# Mutating a nanobody against a P-II family nitrogen regulator

Target, a bacterial P-II family nitrogen regulator: MSKLKLVVIILNKEEFLDELLEGFLELDVRGATVIDSVGMGQLIANVPIFGGLRSLMSGARPYNKTILTVVDEEKIKPIIDVFEQICGCLDDPGSGLVFVLPVDYARGLQDKALS

Starting nanobody, numbered sequentially along its chain: QVQLQESGGGLVQAGGSLRLSCAASERTSSIKGMGWFRQGPGKEREFAAAIRLKTGATYYADSVKGRFTISRDNDKNTVYLQMNSLKPDDTAVYYCAARLRVIDPDIGDESNWNYWGQGTQVTVSS

The predicted pose of the binder on its target:
Amino acid sequence: MSKLKLVVIILNKEEFLDELLEGFLELDVRGATVIDSVGMGQLIANVPIFGGLRSLMSGARPYNKTILTVVDEEKIKPIIDVFEQICGCLDDPGSGLVFVLPVDYARGLQDKALS
Amino acid sequence: QVQLQESGGGLVQAGGSLRLSCAASERTSSIKGMGWFRQGPGKEREFAAAIRLKTGATYYADSVKGRFTISRDNDKNTVYLQMNSLKPDDTAVYYCAARLRVIDPDIGDESNWNYWGQGTQVTVSS
Repeated sequence: MSKLKLVVIILNKEEFLDELLEGFLELDVRGATVIDSVGMGQLIANVPIFGGLRSLMSGARPYNKTILTVVDEEKIKPIIDVFEQICGCLDDPGSGLVFVLPVDYARGLQDKALS
Repeated sequence: QVQLQESGGGLVQAGGSLRLSCAASERTSSIKGMGWFRQGPGKEREFAAAIRLKTGATYYADSVKGRFTISRDNDKNTVYLQMNSLKPDDTAVYYCAARLRVIDPDIGDESNWNYWGQGTQVTVSS
């Protein structure tokens, strides 16, 4: 029995969201939730006391996306690989962030495509 | 049904340049990538270059890296292969190919490419 994991993806290049979700479907990852979010860099750029720091945050955008999906742990590496194929290497600045948490219990995991 | 039409092949001197074009009969959201393979005299067909249509991410075989540049024009449903510093070893039939899947487990594996053009001859003389 594979362990369930919550994969959390911070997607800074939101223009790639649709292709990323299509890649998830090809991996048989059929459920994900997408949340509109704002990173600290975007907040700093909009706060007046940090106005002088805006030049240091080149490439900051007002919004990013946070993607949540609960998967079997065997799908973690494929998901990260697909992310890097589409969005760029995670070690590169501005690519985003991926992290994984254990899931002790879940109900409602359905075999449905995202709409 | 996607049809691919290559153009721009021909005869060129070593050190010269050519630009290949590949026009798709229609652009749909189902085409995720386009690329170029080539087959030299007496050789197996090999991968040369590819591009993801939505993101613009590019991929090159080591043998052409730094000399060839693939690009796209989504408004014209066309990809281009700019070939510079051509060598006699670049002589080949160049085939345009299109893929429908996002995942690219082995970009050089021909079975991952769903549609193919007829090919255009490039000949590099010494």

All structures and binding effects described here came from prediction, not measurement.

## The CDR2 and CDR3 loops

The first candidate combined R to S at position 52 in CDR2 with R to N at 101 and I to Q at 103 in CDR3. Binder R52 had formed a salt bridge with target E19 and hydrogen-bonded to Q85. R101 had rested against target E26, and I103 against E26, L27 and V82. Set against the parent sequence, this variant was predicted to bind more weakly. It had no reliable docked structure, perhaps because it surrendered both positive charge and nonpolar surface.

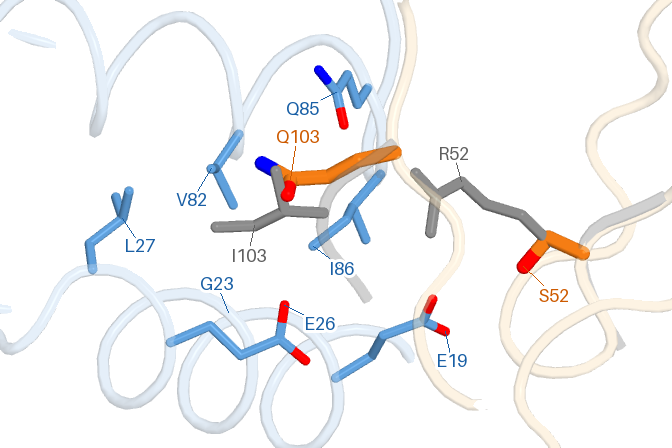
I to Q at 103 and R to S at 52, overlaid on the parent's pose near target E19, E26, L27, V82 and Q85, with old side chains gray, new ones orange and target residues blue. These views use one predicted model apiece and draw its polar contacts as dashes; the text counts only contacts that most of the models share.

Next came Y to H at position 59, where the tyrosine had grazed target Q85, and I to R at 103, beside target L27 and V82. Predicted binding was essentially unaffected, and the parent sequence was kept. H59 made no lasting contact, but R103 preserved the isoleucine's packing and its backbone hydrogen bond to target E26. The hydrocarbon stem of arginine probably stood in for isoleucine.

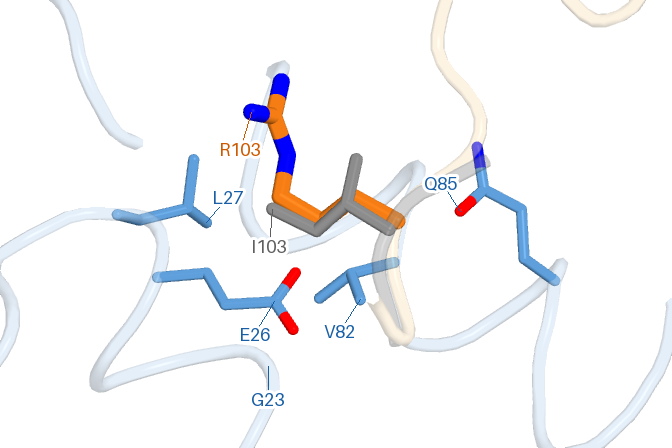
I to R at 103, with target E26, L27 and V82.

Another candidate paired V to A at position 102 with D to E at 104. Binder V102 had nestled among target E19, E22, G23 and I86, its backbone bonded to E26, while the backbone of D104 bonded to target Q85. Predicted binding trailed that of the parent sequence, and the complex could not be modelled with confidence. Alanine may have left the space over target G23 underfilled.

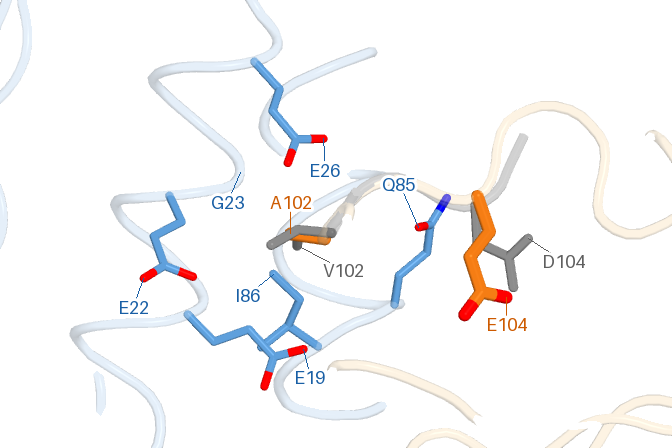
V to A at 102 and D to E at 104, with target E19, G23, Q85 and I86.

T to H at position 55 was then combined with I to V at 103. The threonine had touched target F16, and the isoleucine E26, L27 and V82. This variant was predicted to bind far more tightly and became the parent sequence. H55 lay against target E15, F16 and E19 and hydrogen-bonded to the E15 backbone. V103 kept the earlier contacts and added G23, while binder R101 gained a bond to the target E26 backbone. The broader reach of the histidine ring plausibly helped, although neither mutation was tested alone.

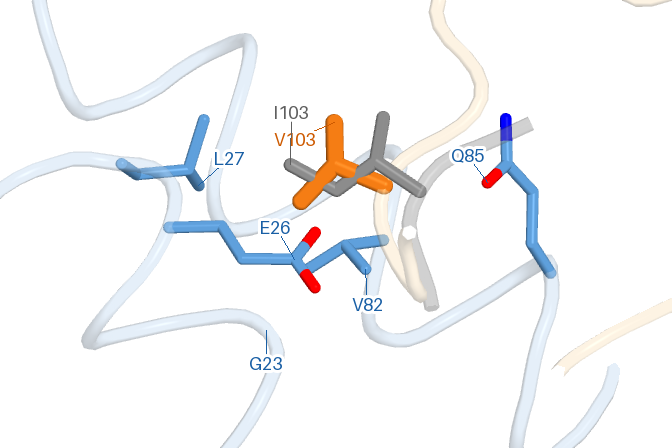
I to V at 103, with target G23, E26, L27 and V82.

## Contacts with target E19 and E22

The next candidate carried K to Y at position 32 in CDR1, H to S at 55 and V to I at 102. Binder K32 had formed a salt bridge with target E22, H55 had covered E15, F16 and E19, and V102 had sat over G23. Modelled binding was greatly diminished. Y32 leaned on target E19 without replacing the salt bridge, S55 bonded to E19 but lost E15, and I102 no longer reached E19 or I86. Binder R101 also let go of target E26. These scattered losses probably added up.

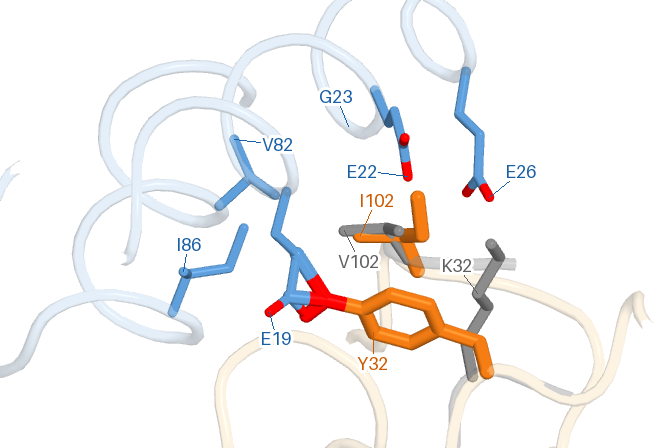
V to I at 102 and K to Y at 32, with target E19, E22, G23 and I86.

R to P at position 52 accompanied D to H at 104. The arginine had engaged target E19 and Q85, and the aspartate had bonded to Q85 through its backbone. Predicted binding fell short of the parent sequence. H104 kept that bond and packed against Q85, but P52 made no persistent contact. Binder H55 traded its bond to target E15 for one to E19, Y59 lost its bond to Q85, and R101 lost a salt bridge with E26. Removing the arginine likely loosened the surrounding network.

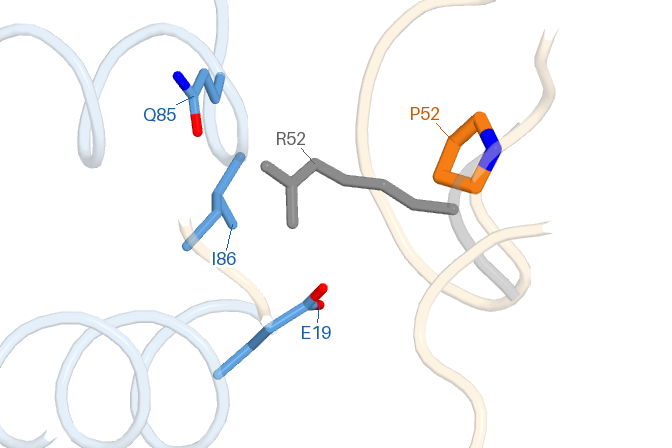
R to P at 52, with target E19, Q85 and I86.

K to Q at position 32 altered the partner of target E22, alongside L to P at 100, where leucine had only brushed target E26. Compared with the parent sequence, this variant was expected to bind more weakly. Q32 offered E22 a hydrogen bond in place of the salt bridge, and P100 made no stable contact. A neutral amide may suit this acidic helix less well than lysine, though proline could also have strained CDR3.

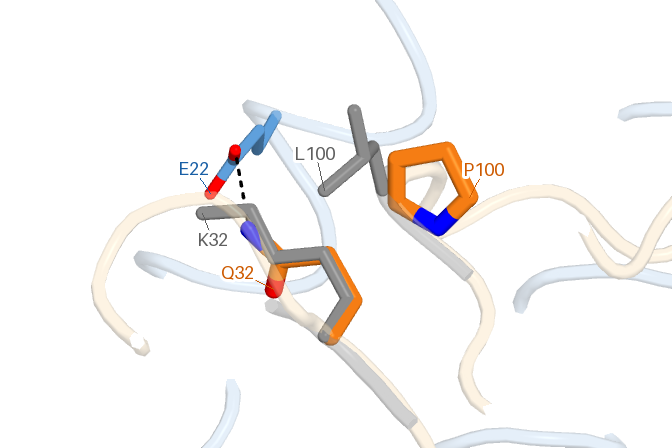
K to Q at 32 and L to P at 100, with target E22.

## The CDR3 tip and its neighbours

V to P at position 102 was examined with D to I at 104. Both original residues had made backbone hydrogen bonds, to target E26 and Q85 respectively. Computed binding was sharply reduced, and no dependable pose emerged. Proline lacks a backbone NH and restricts the chain, so it may have disrupted the loop's fit against E26.

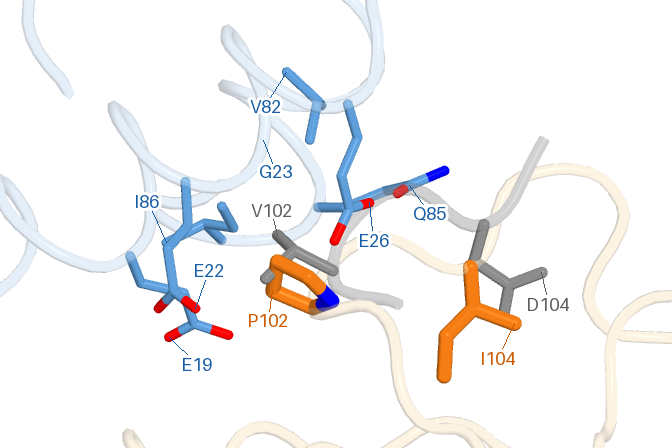
V to P at 102 and D to I at 104, overlaid on the parent's pose near target G23, E26 and Q85.

The following candidate joined Y to S at position 59, R to S at 101 and V to R at 102. Binder Y59 had bonded to the target Q85 backbone, R101 had held E26 through a salt bridge and a hydrogen bond, and V102 had packed between G23 and I86. Predicted binding lagged far behind the parent sequence, with no convincing docked arrangement. Arginine may have been too large for the valine's site, while the serines were probably too short to preserve the other contacts.

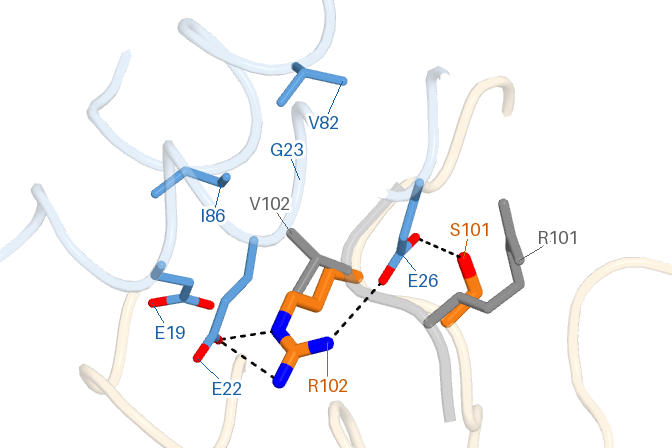
V to R at 102 and R to S at 101, with target E22, G23, E26 and I86.

R to L at position 101 was paired with D to A at 104, changing the binder's partners for target E26 and Q85. This variant was predicted to bind less tightly than the parent sequence. L101 still touched E26 but made neither the salt bridge nor the hydrogen bond. A104 retained the backbone bond to Q85, so the missing arginine seemed the likelier cause.

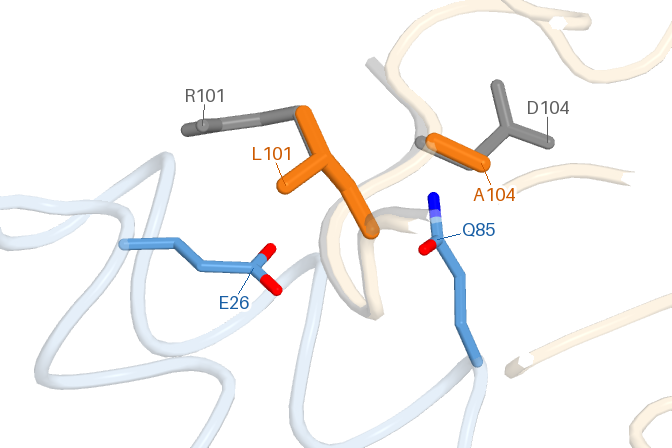
R to L at 101 and D to A at 104, with target E26 and Q85.

V to R at position 102, over target G23, returned with Y to W at 59, beside the target Q85 backbone. Expected binding was much diminished, and the binder could not be placed reliably. Binder R101 was intact this time, strengthening the suspicion that position 102 lacked room for arginine despite the nearby target glutamates. Tryptophan's share remained unknown.

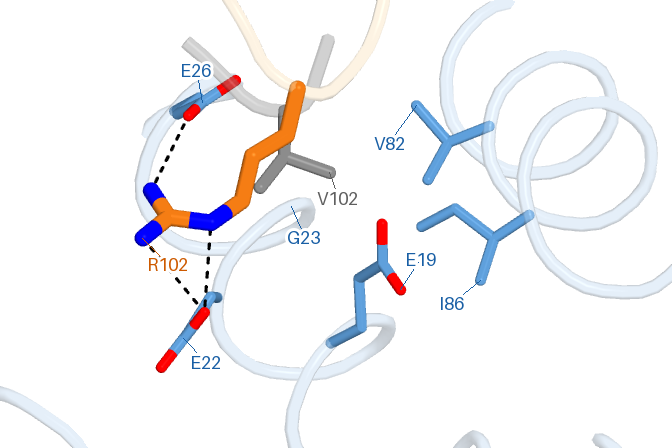
V to R at 102, with target E19, E22, G23 and I86.

V to N at position 102 then came with D to S at 104. The valine had packed against target G23 and I86, and the aspartate's backbone had bonded to Q85. Predicted binding fell well below that of the parent sequence, again without a trustworthy pose. Asparagine is close to valine in size, which suggested that the site also needed nonpolar character.

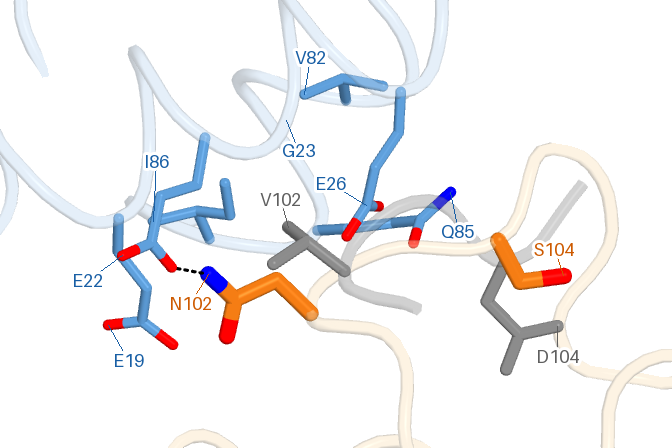
V to N at 102 and D to S at 104, with target G23, Q85 and I86.

## Contacts across the target helices

A further candidate contained R to S at position 52, A to S at 57 and V to N at 103. Binder R52 had linked target E19 and Q85, A57 had skimmed Q85, and V103 had packed against G23, E26, L27 and V82. The variant was predicted to bind far more weakly than the parent sequence, and its placement was uncertain. As in the first candidate, losing R52 while putting a polar amide beside target L27 and V82 was a plausible cause.

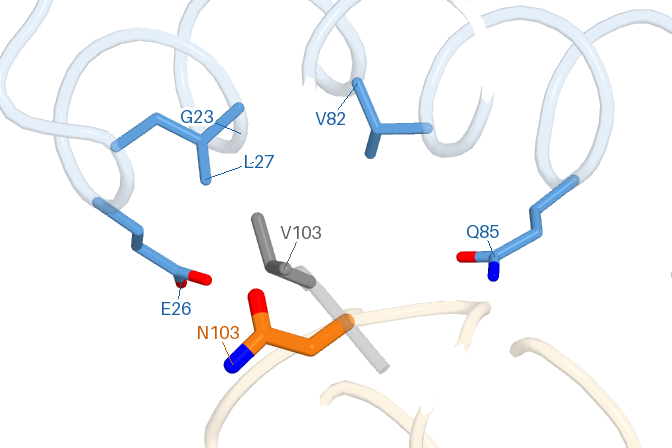
V to N at 103, overlaid on the parent's pose near target E26, L27 and V82.

S to D at position 29 was combined with V to I at 102 and V to Y at 103. The serine had made no regular target contact, while the valines had covered the patch around target G23, L27, V82 and I86. Predicted binding was enhanced, and this candidate became the parent sequence. D29 stayed clear of the target, and I102 matched the valine's contacts. Y103 retained target L27 and V82, extended to P78, D81 and Q85, and hydrogen-bonded to D81. Binder R52 added contacts with target Q85 and H55 bonded to D18, although H55's packing on E15 and R101's bond to the E26 backbone were lost. Tyrosine's reach along the other helix was the likeliest benefit, but it was not isolated.

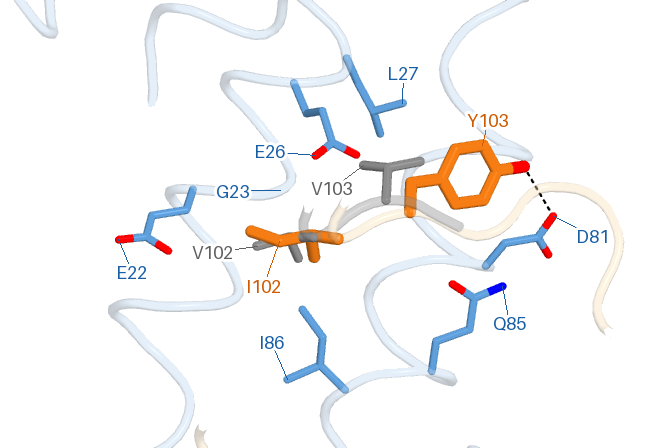
V to I at 102 and V to Y at 103, with target G23, L27, D81, Q85 and I86.

Y to R at position 103 was tested with D to H at 104. The tyrosine had spanned target L27 and the P78 to Q85 stretch, and the aspartate's backbone had bonded to Q85. Modelled binding trailed the parent sequence by a wide margin. H104 kept its bond, but R103 packed only against L27 and V82. Binder R52 and H55 also lost their bonds to target Q85 and D18, respectively. Arginine had seemed an adequate substitute for isoleucine, but apparently could not replace tyrosine's ring and hydroxyl.

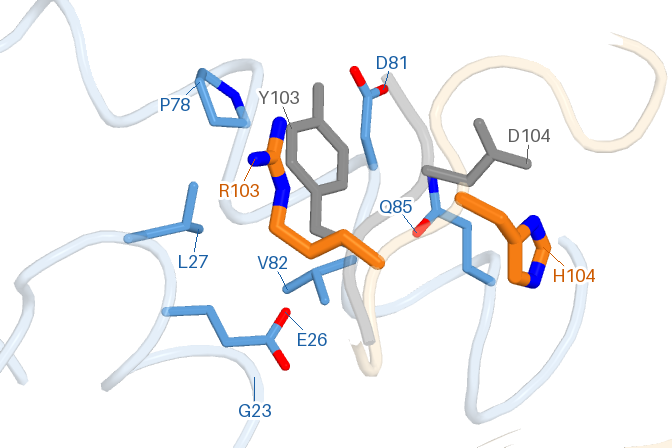
Y to R at 103 and D to H at 104, with target L27, P78, D81, V82 and Q85.

A to Q at position 57 was paired with I to V at 102. The alanine had only grazed target Q85 and I86, and the isoleucine had packed against E19, E22, G23 and I86. This variant was predicted to bind more tightly, and both mutations were kept. Q57 lay against target F16 and hydrogen-bonded to E19 and the I86 backbone, while V102 occupied much the same site as before. Binder K54 gained a salt bridge with target E22 and packing on D18, as R52 shed some contacts with Q85 and I86. Glutamine probably helped by spanning a gap that alanine could not, though the restored valine may have contributed.

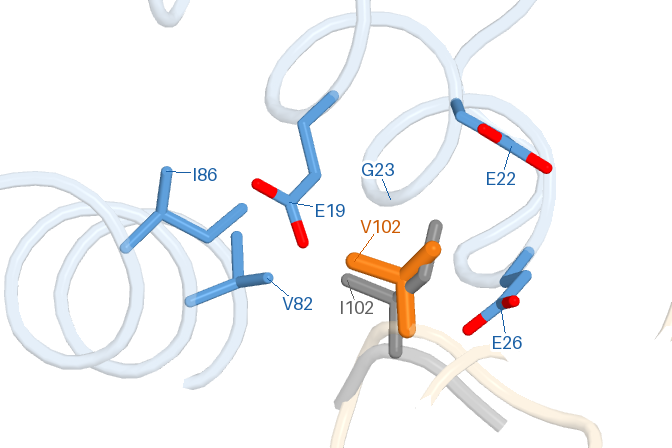
I to V at 102, with target E19, G23, E26 and I86.

## The interface as a whole

That candidate was the best overall, with a confidently modelled interface and predicted binding far stronger than at the start. It carried S to D at position 29, T to H at 55, A to Q at 57 and I to Y at 103.

Final nanobody: QVQLQESGGGLVQAGGSLRLSCAASERTDSIKGMGWFRQGPGKEREFAAAIRLKHGQTYYADSVKGRFTISRDNDKNTVYLQMNSLKPDDTAVYYCAARLRVYDPDIGDESNWNYWGQGTQVTVSS

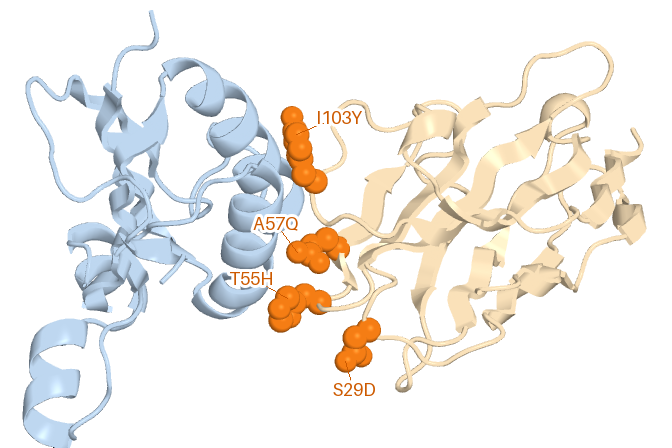
The final complex, with the target pale blue, the binder pale orange and side chains that differ from the start as orange spheres.

The predictions favored a compact nonpolar residue at binder position 102, over target G23 and I86. Valine served, and isoleucine appeared in both a gain and a loss. At 103 they favored tyrosine, covering target L27 and V82 while bonding to D81. Backbone hydrogen bonds from binder positions 102 to 104 held this loop against target E26 and Q85.

Around that core, the predictions favored positive side chains facing the target's acidic helix: binder K32 at E22, R52 at E19, K54 at D18 and E22, and R101 at E26. Binder H55 and Q57 added packing and hydrogen bonds around target F16 and E19, and Y59 bonded to the Q85 backbone.

Because mutations always came in groups, the cautions remained inferences. The predictions argued against removing the positive charges at binder positions 32, 52 and 101, placing alanine, proline, asparagine or arginine at 102, and using a polar amide at 103 or exchanging its tyrosine for arginine. No candidate that replaced binder D104 improved predicted binding, although its backbone contact left that preference unexplained.